The target was a bacterial transcriptional regulator, possibly a single domain of the full protein. The binding site spanned a helix, the loop following it, a nearby strand and residues near the C terminus. The binder was an antibody Fv, numbered here sequentially along each chain.

Target sequence: MASSEFSAQAIRIFKALSDPTRYQMVRMLLNCNELGCVEFEKAFELSKPAMSHHYRVLENAGLLSSRKEGAYVYFRLDKERLERFLPGFDQAHL

Starting antibody: VH: EVQLVESGGGLVQPGGSLRLSCAASGFSIGDRAIHWVRQAPGKGLEWVASINPFVDVKYYADSVKGRFTISADTSKNTAYLQMNSLRAEDTAVYYCARDYYLSGTRFDYWGQGTLVTVSS VL: DIQMTQSPSSLSASVGDRVTITCRASQSIRSGLAWYQQKPGKAPKLLIYSASRLQSGVPSRFSGSRSGTDFTLTISSLQPEDFATYYCQQNYGDIRTFGQGTKVEIK

The two are predicted to dock like this:
């Protein structure tokens, strides 16, 4: 991977994690396989549009992926990508 | 040292109830998911239920939904499996296991199991 | 539910043999698969997680691999302590499922 491409992806990840809500969302997902949007809405007491912003920022950073099951959306953290750009994050932050 | 110890197994009649305990040491159950896995005599492993207190979720196998309830008491560092409306097919050794997510999901520690026998 | 079809149900082998056990998932589980070893009267023991990663303290003769929804546990040179029952488990979903097990016996 070219140095400038790695730096651009790393910056996107740092920006995504610089928010307290998104930081905690990542900590929650480090401690499970996936979480539904309902679990995040309960944890943060935020509106659906506000939560959608956070999902989008994490997805754009490549940290979050989603799947749909009926009316519900479920999210997973790309733990390998997190480890590549932030080695030891899961050890330091759980 | 991480350790899990199951207790509460025994002989119970069909339709009866029993509560299993999984006492944890060496880690806080508030930080990890705890799972129950059972094994009928001479049979394979069957996943039963899980609780993840960190994210406040519970899951159940279809075979036990509505009859079994998983819970945790973080102050006692103990998870519980309340088993109601027991049937002969619930006869098994019941294990608890810790789920561990660092660098890959896995059951890294298991208890030694507690036997539940459902018989008239 | 994600179903795991494990084969064979049993096999006979000699010390030194290469042993291969397979599991097939009913849908994609990515690398969310672990292998466990169980000896009679004992709790299961973790061998492999994330399809191919060796658990700390497990001998290097154990290895795991993935091809799509097909997963393989290989014991490169069977030892006397390896006669046991082996289970795969998918842990991609929150509802977990085990294969039915493979008993490895002395020939």
């Amino acid at each position: 991977m070219a140095s400038s491409e790695f730096s651009a992806q790393a910056i996107r990840i740092f920006k995504a994690l610089s928010d307290p809500t998104r930081y905690q969302m990542v900590r929650m997902l480090l401690n499970c396989n996936e979480l539904g949007c309902v679990e995040f809405e309960k944890a943060f007491e935020l509106s659906k549009p506000a939560m959608s912003h956070h999902y989008r920022v994490l997805e754009n950073a490549g940290l979050l992926s989603s799947r749909k099951e009926g009316a519900y959306v479920y999210f997973r953290l790309d733990k390998e990508r997190l480890e590549r750009f932030l080695p030891g994050f899961d050890q330091a932050h759980l | 040292e991480v350790q899990l110890v199951e207790s509460g197994g025994g002989l119970v009649q069909p339709g009866g109830s029993l509560r299993l305990s999984c006492a944890a040491s060496g880690f806080s159950i508030g930080d990890r998911a705890i799972h129950w896995v059972r094994q009928a005599p001479g049979k394979g492993l069957e996943w039963v239920a899980s609780i993840n207190p960190f994210v406040d979720v519970k899951y159940y196998a279809d075979s036990v939904k509505g009859r079994f309830t998983i819970s945790a008491d973080t102050s006692k560092n103990t998870a519980y499996l309340q088993m109601n409306s027991l049937r002969a097919e619930d006869t098994a050794v019941y294990y608890c296991a810790r789920d561990y997510y660092l660098s890959g999901t896995r059951f890294d520690y298991w208890g030694q199991g507690t036997l539940v026998t459902v018989s008239s | 539910d994600i179903q795991m079809t494990q084969s064979p149900s049993s096999l006979s082998a000699s010390v030194g043999d290469r042993v291969t056990i397979t599991c097939r998932a009913s849908q994609s589980i990515r690398s969310g698969l672990a292998w466990y070893q169980q000896k009679p009267g004992k709790a299961p023991k973790l061998l492999i997680y994330s399809a191919s990663r060796l658990q700390s303290g497990v001998p290097s003769r154990f290895s795991g691999s993935r091809s799509g929804t097909d997963f393989t546990l290989t014991i490169s040179s069977l030892q006397p302590e390896d006669f046991a029952t082996y289970y795969c488990q998918q842990n991609y979903g929150d509802i977990r499922t085990f294969g039915q097990g493979t008993k490895v016996e002395i020939k």

All structures and binding effects were computed, and experiments might show something different. Each design was compared with the parent sequence, meaning the best one up to that point.

Threonine in place of heavy-chain Lys58 was computed to be favorable. Neither residue at this CDR-H2 position touched the target consistently, so the contacts did not explain the gain. The swap was carried forward into the parent sequence.

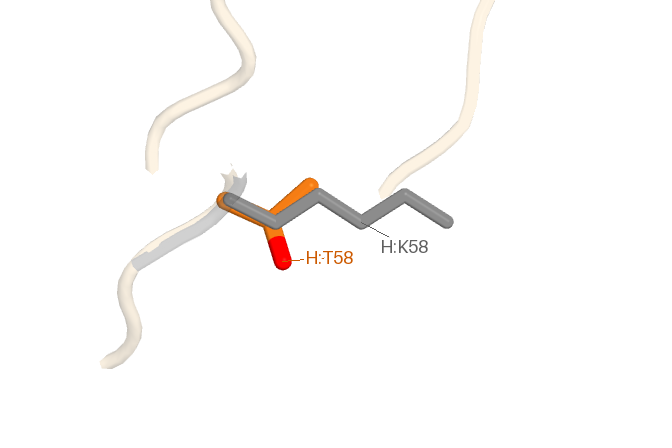
Threonine in place of heavy-chain Lys58, with no target residue near enough to draw; close-ups show old side chains in gray, new ones in orange and target residues in blue. The close-ups each come from a single predicted structure, whose polar contacts are dashed; a bond that most other predictions lack is treated as absent in the text.

With tyrosine in place of heavy-chain Val57 and lysine in place of light-chain Asp94, predicted binding was much weaker. Val57 in CDR-H2 had rested against target Glu39, while Asp94 in CDR-L3 lay near the like-charged target Glu34. Lysine might have eased that repulsion, but the design could not be placed reliably on the target, and the effects of the two swaps could not be separated.

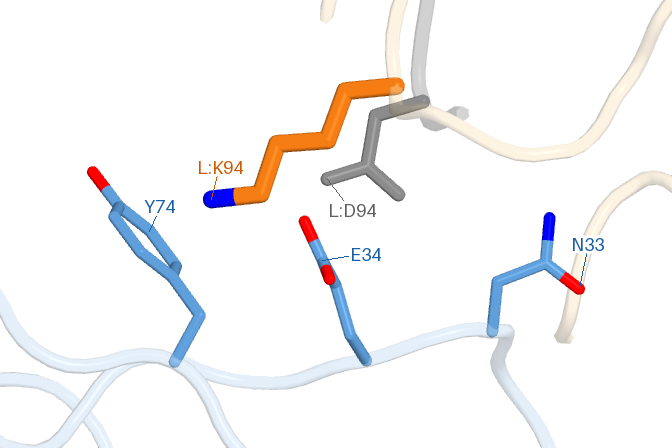
Lysine in place of light-chain Asp94, overlaid on the parent pose beside target Asn33, Glu34 and Tyr74.

Lysine in place of light-chain Arg96 was computed to be strongly unfavorable. This CDR-L3 arginine had only grazed target Asn33, yet the binding mode became uncertain without it. Since the charge was preserved, its flat guanidinium group may have mattered, perhaps in supporting the loops.

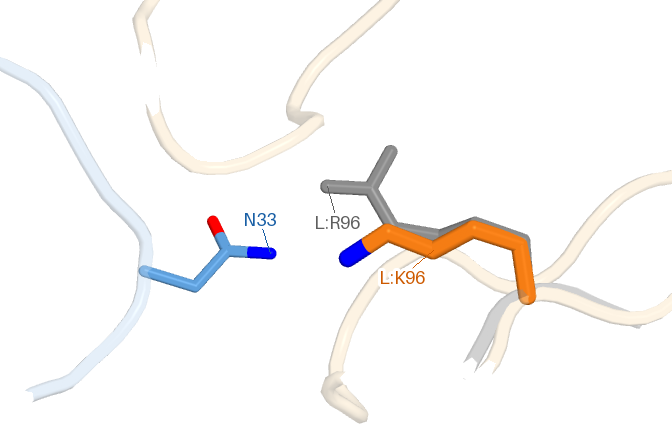
Lysine in place of light-chain Arg96, overlaid on the parent pose beside target Asn33.

Threonine in place of heavy-chain Asp31, together with tryptophan in place of heavy-chain Tyr101, made predicted binding far weaker. Asp31 in CDR-H1 had hydrogen-bonded through its backbone to target Asn31, and Tyr101 in CDR-H3 had lain against target Asn31, Cys32 and Asn33. No dependable complex emerged. The larger ring may have fitted poorly, although either swap could have been responsible.

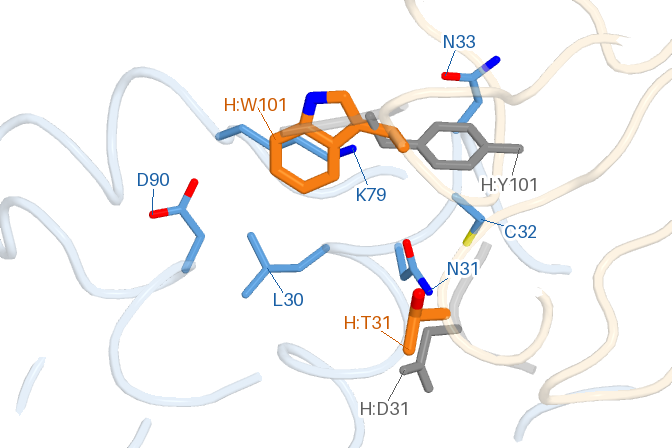
Tryptophan in place of heavy-chain Tyr101 and threonine in place of heavy-chain Asp31, overlaid on the parent pose near target Asn31, Cys32 and Asn33.

Proline in place of light-chain Tyr92 was computed to be highly unfavorable. The CDR-L3 tyrosine had both leaned on target Arg76 and formed a backbone hydrogen bond with it. Proline lacks an aromatic ring and restricts the backbone, so it may have disturbed both interactions, leaving the antibody's position unresolved.

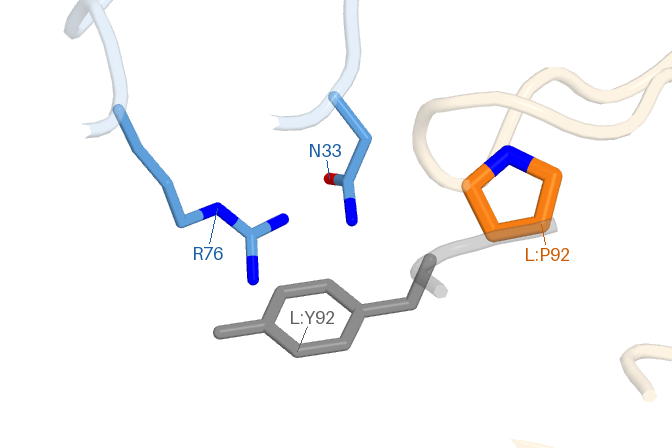
Proline in place of light-chain Tyr92, with target Asn33 and Arg76.

When serine stood in place of heavy-chain Asn52, predicted binding was much weaker. The CDR-H2 asparagine had hydrogen-bonded to the backbone of target Asn31. Serine is also polar but may have been too short to reach, and the design had no well-defined orientation.

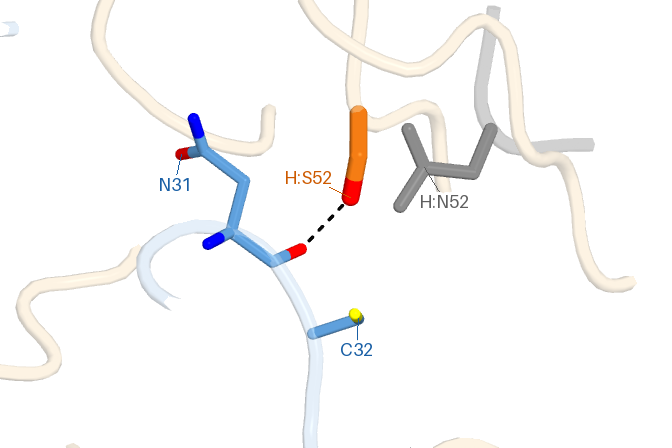
Serine in place of heavy-chain Asn52, with target Asn31 and Cys32.

Phenylalanine in place of heavy-chain Leu102 and glycine in place of heavy-chain Thr105 were jointly computed to be strongly unfavorable. In CDR-H3 of the parent sequence, Leu102 nestled against target Leu30, Asp90 and Leu94, and Thr105 hydrogen-bonded to target Asn33. A bulkier side chain or a more flexible loop could each have accounted for the uncertain placement that resulted.

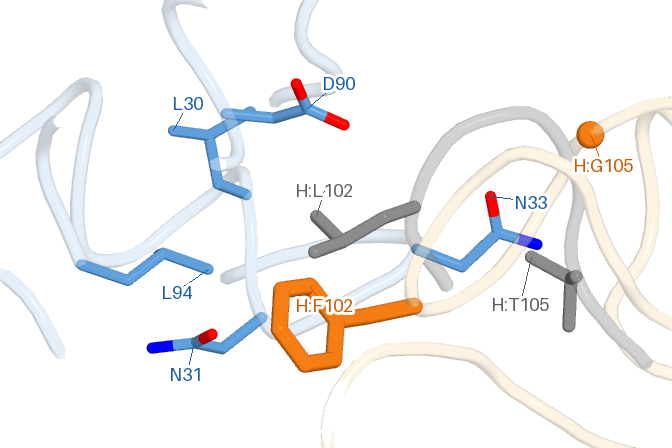
Phenylalanine in place of heavy-chain Leu102 and glycine in place of heavy-chain Thr105, near target Leu30, Asn33, Asp90 and Leu94.

A design with isoleucine in place of heavy-chain Leu102 and serine in place of light-chain Asn91 had far weaker predicted binding. Isoleucine kept the hydrophobic character facing target Leu30 and Leu94 but changed the branching. Asn91 in CDR-L3 had made a backbone hydrogen bond to target Asn33. Without a trustworthy structure or separate tests, the loss could not be assigned to either swap.

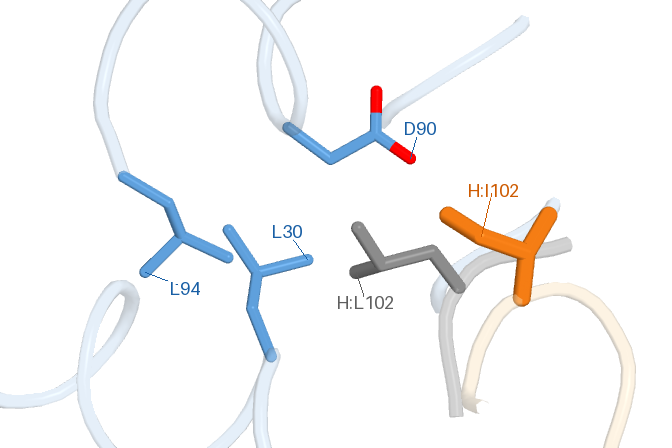
Isoleucine in place of heavy-chain Leu102, overlaid on the parent pose beside target Leu30, Asp90 and Leu94.

For proline in place of heavy-chain Tyr101, the computed effect was strongly unfavorable. The swap removed the ring that had covered target Asn31 through Asn33, and no convincing binding mode remained. Lost surface contact and a constrained CDR-H3 backbone were both plausible causes.

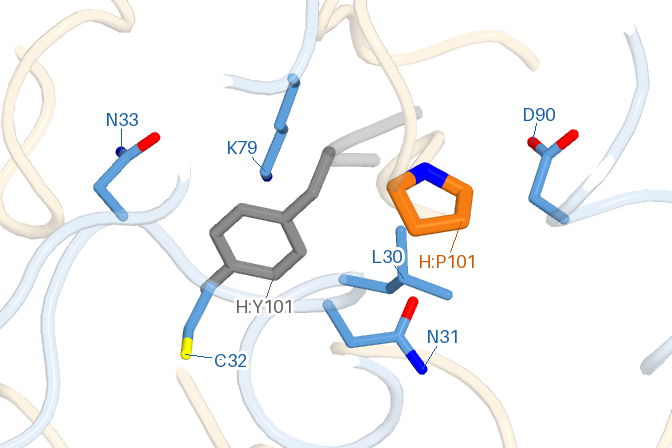
Proline in place of heavy-chain Tyr101, with target residues including Asn31, Cys32 and Asn33.

Aspartate in place of heavy-chain Thr105 left predicted binding much weaker. Threonine had hydrogen-bonded to target Asn33, whereas the new design could not be positioned with confidence. A carboxylate is costly to shield from water and may have suited this spot poorly, but the contacts did not establish a cause.

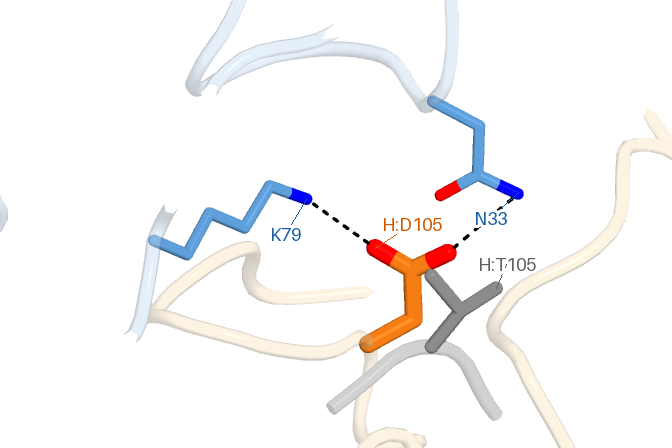
Aspartate in place of heavy-chain Thr105, with target Asn33 and Lys79.

Leucine in place of heavy-chain Arg32, combined with glutamate in place of light-chain Arg96, was computed to be highly unfavorable. Arg32 in CDR-H1 had only brushed target Asn31, and Arg96 had similarly slight contact with target Asn33, which did little to explain why the complex became ill-defined. The shift toward negative charge or a loss of loop support may have contributed.

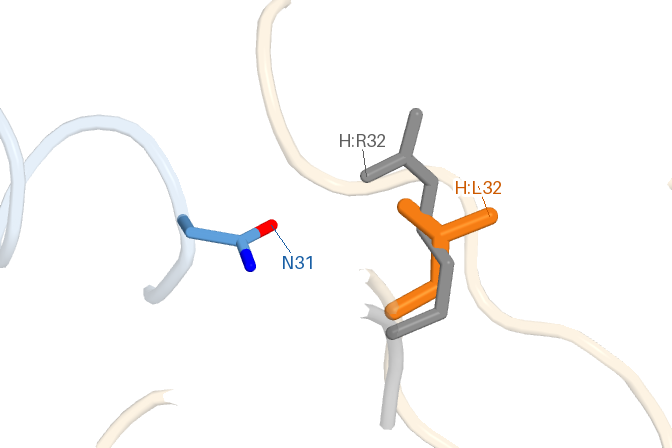
Leucine in place of heavy-chain Arg32, overlaid on the parent pose beside target Asn31.

With glutamine in place of light-chain Tyr92, predicted binding was weaker. The backbone hydrogen bond to target Arg76 survived, but the side-chain packing did not. Aromatic rings pair well with arginine, so the missing ring probably explained this loss, while the larger loss with proline was consistent with added backbone disruption.

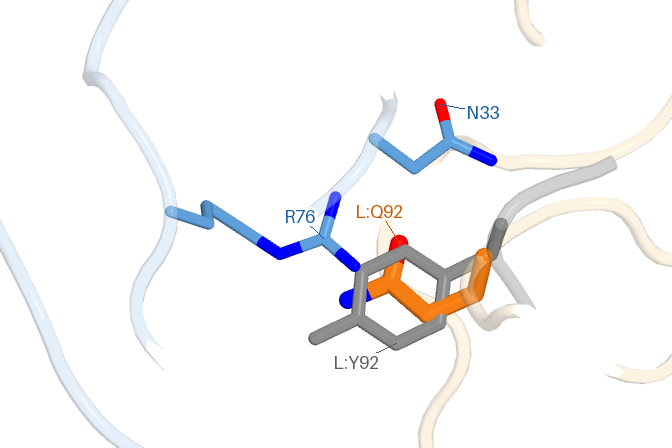
Glutamine in place of light-chain Tyr92, with target Asn33 and Arg76.

Histidine in place of light-chain Asn91 was computed to be strongly unfavorable and yielded no reliable arrangement of the partners. The original hydrogen bond to target Asn33 came from the backbone, which histidine could in principle also supply. The asparagine side chain may therefore have helped hold CDR-L3 in shape.

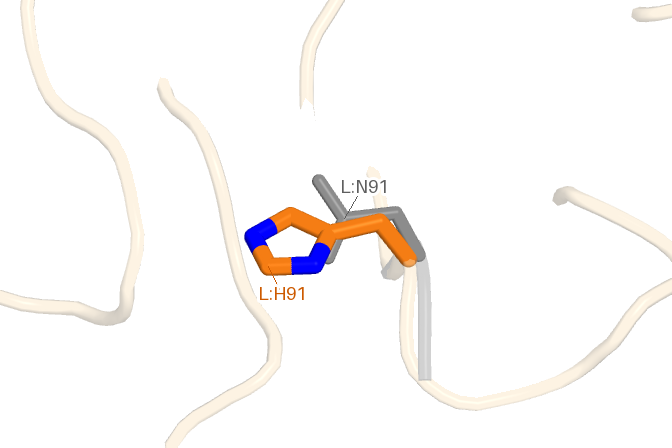
Histidine in place of light-chain Asn91, overlaid on the parent pose, with no target residue near enough to draw.

Tyrosine in place of heavy-chain Val55 and arginine in place of heavy-chain Leu102 together gave far weaker predicted binding. Val55 in CDR-H2 had contacted target Met28 and Leu35, and Leu102 had met target Leu30, Asp90 and Leu94. Both swaps put larger, more polar groups against partly hydrophobic surfaces, and either might have caused the loss of a defined binding mode.

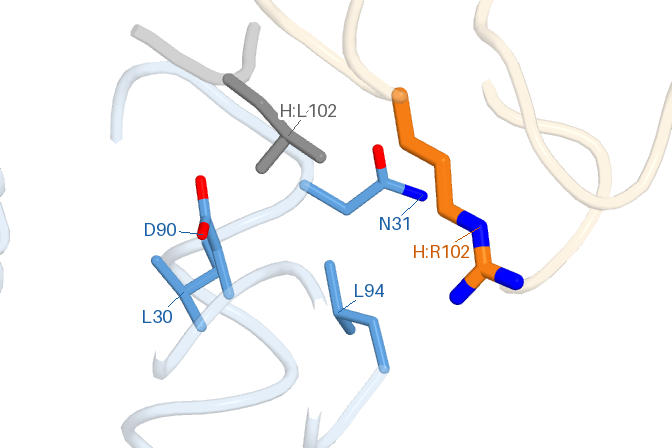
Arginine in place of heavy-chain Leu102, with target Leu30, Asn31, Asp90 and Leu94.

The pairing of alanine in place of heavy-chain Asp31 with histidine in place of light-chain Arg96 was computed to be highly unfavorable. The former had a backbone bond to target Asn31 at stake, the latter only a glancing contact with target Asn33. The resulting structure was too uncertain to interpret, although the outcome echoed earlier swaps at both positions.

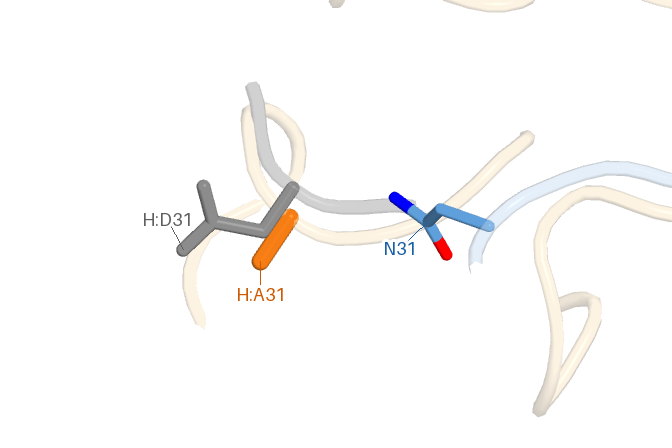
Alanine in place of heavy-chain Asp31, overlaid on the parent pose beside target Asn31.

With arginine in place of heavy-chain Ser103 and proline in place of heavy-chain Thr105, predicted binding was much stronger. In CDR-H3, Arg103 only skimmed target Asp90, as serine had, and Pro105 kept just a faint contact with target Asn33 where threonine had hydrogen-bonded. Elsewhere, the backbones of light-chain Tyr92 and Gly93 gained hydrogen bonds to target Asn33, heavy-chain Val55 reached target Cys32, and heavy-chain Leu102 lost contact with target Leu30. Proline may have stiffened the loop and arginine may have complemented nearby acidic residues, but neither was tested alone. Both swaps entered the parent sequence.

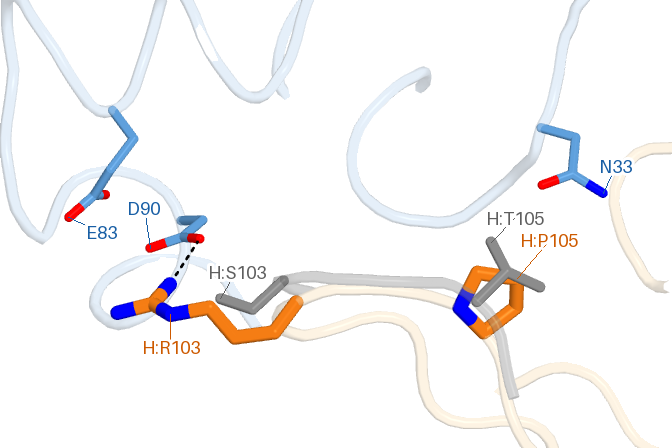
Arginine in place of heavy-chain Ser103 and proline in place of heavy-chain Thr105, with target Asn33, Glu83 and Asp90.

Leucine in place of heavy-chain Phe107, along with serine in place of light-chain Arg30, was computed to be unfavorable. These positions, in CDR-H3 and CDR-L1 respectively, had no persistent target contact before or after, so any effect was presumably indirect.

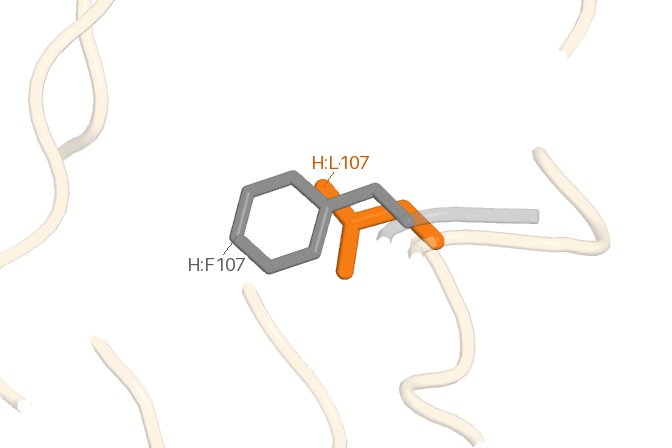
Leucine in place of heavy-chain Phe107, with no target residue near enough to draw.

The best design overall carried heavy-chain Thr58, Arg103 and Pro105 with the original light chain. Its predicted binding was much stronger than that of the starting antibody, and its interface was modelled with moderate confidence.

Final antibody: VH: EVQLVESGGGLVQPGGSLRLSCAASGFSIGDRAIHWVRQAPGKGLEWVASINPFVDVTYYADSVKGRFTISADTSKNTAYLQMNSLRAEDTAVYYCARDYYLRGPRFDYWGQGTLVTVSS VL: DIQMTQSPSSLSASVGDRVTITCRASQSIRSGLAWYQQKPGKAPKLLIYSASRLQSGVPSRFSGSRSGTDFTLTISSLQPEDFATYYCQQNYGDIRTFGQGTKVEIK

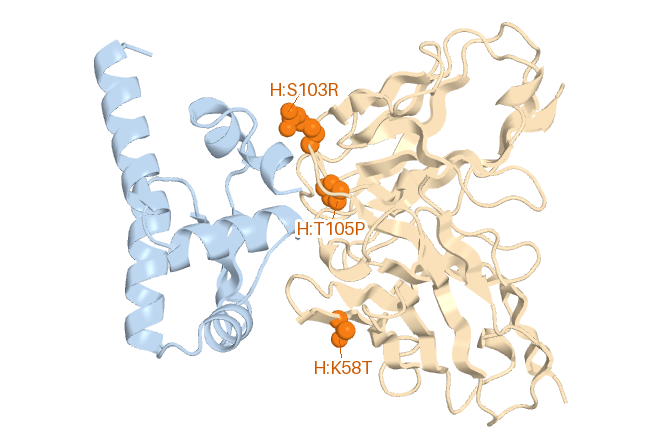
The whole final complex, with the target in pale blue, the antibody in pale orange and side chains differing from the start as orange spheres.

The predictions favored a binder that enclosed target Asn31 through Asn33. That meant an asparagine at heavy-chain 52 bonding to the target backbone, a tyrosine at heavy-chain 101 covering the stretch, and the backbone of light-chain 91 to 93 bonding to target Asn33. Target Arg76 favored an aromatic ring at light-chain 92. Heavy-chain Phe54, Val55, Val57 and Leu102 supplied hydrophobic packing around target Met28, Leu35, Glu39 and Leu94, although none was varied alone. Heavy-chain Thr58 was preferred over lysine, and Arg103 with Pro105 was favored as a pair, so a side-chain hydrogen bond from position 105 was not required.

The predictions argued against proline at heavy-chain 101 or light-chain 92, serine at heavy-chain 52, aspartate at heavy-chain 105 and histidine at light-chain 91. They also favored keeping light-chain Arg96, where even lysine was poorly tolerated despite the position's minimal contact with the target.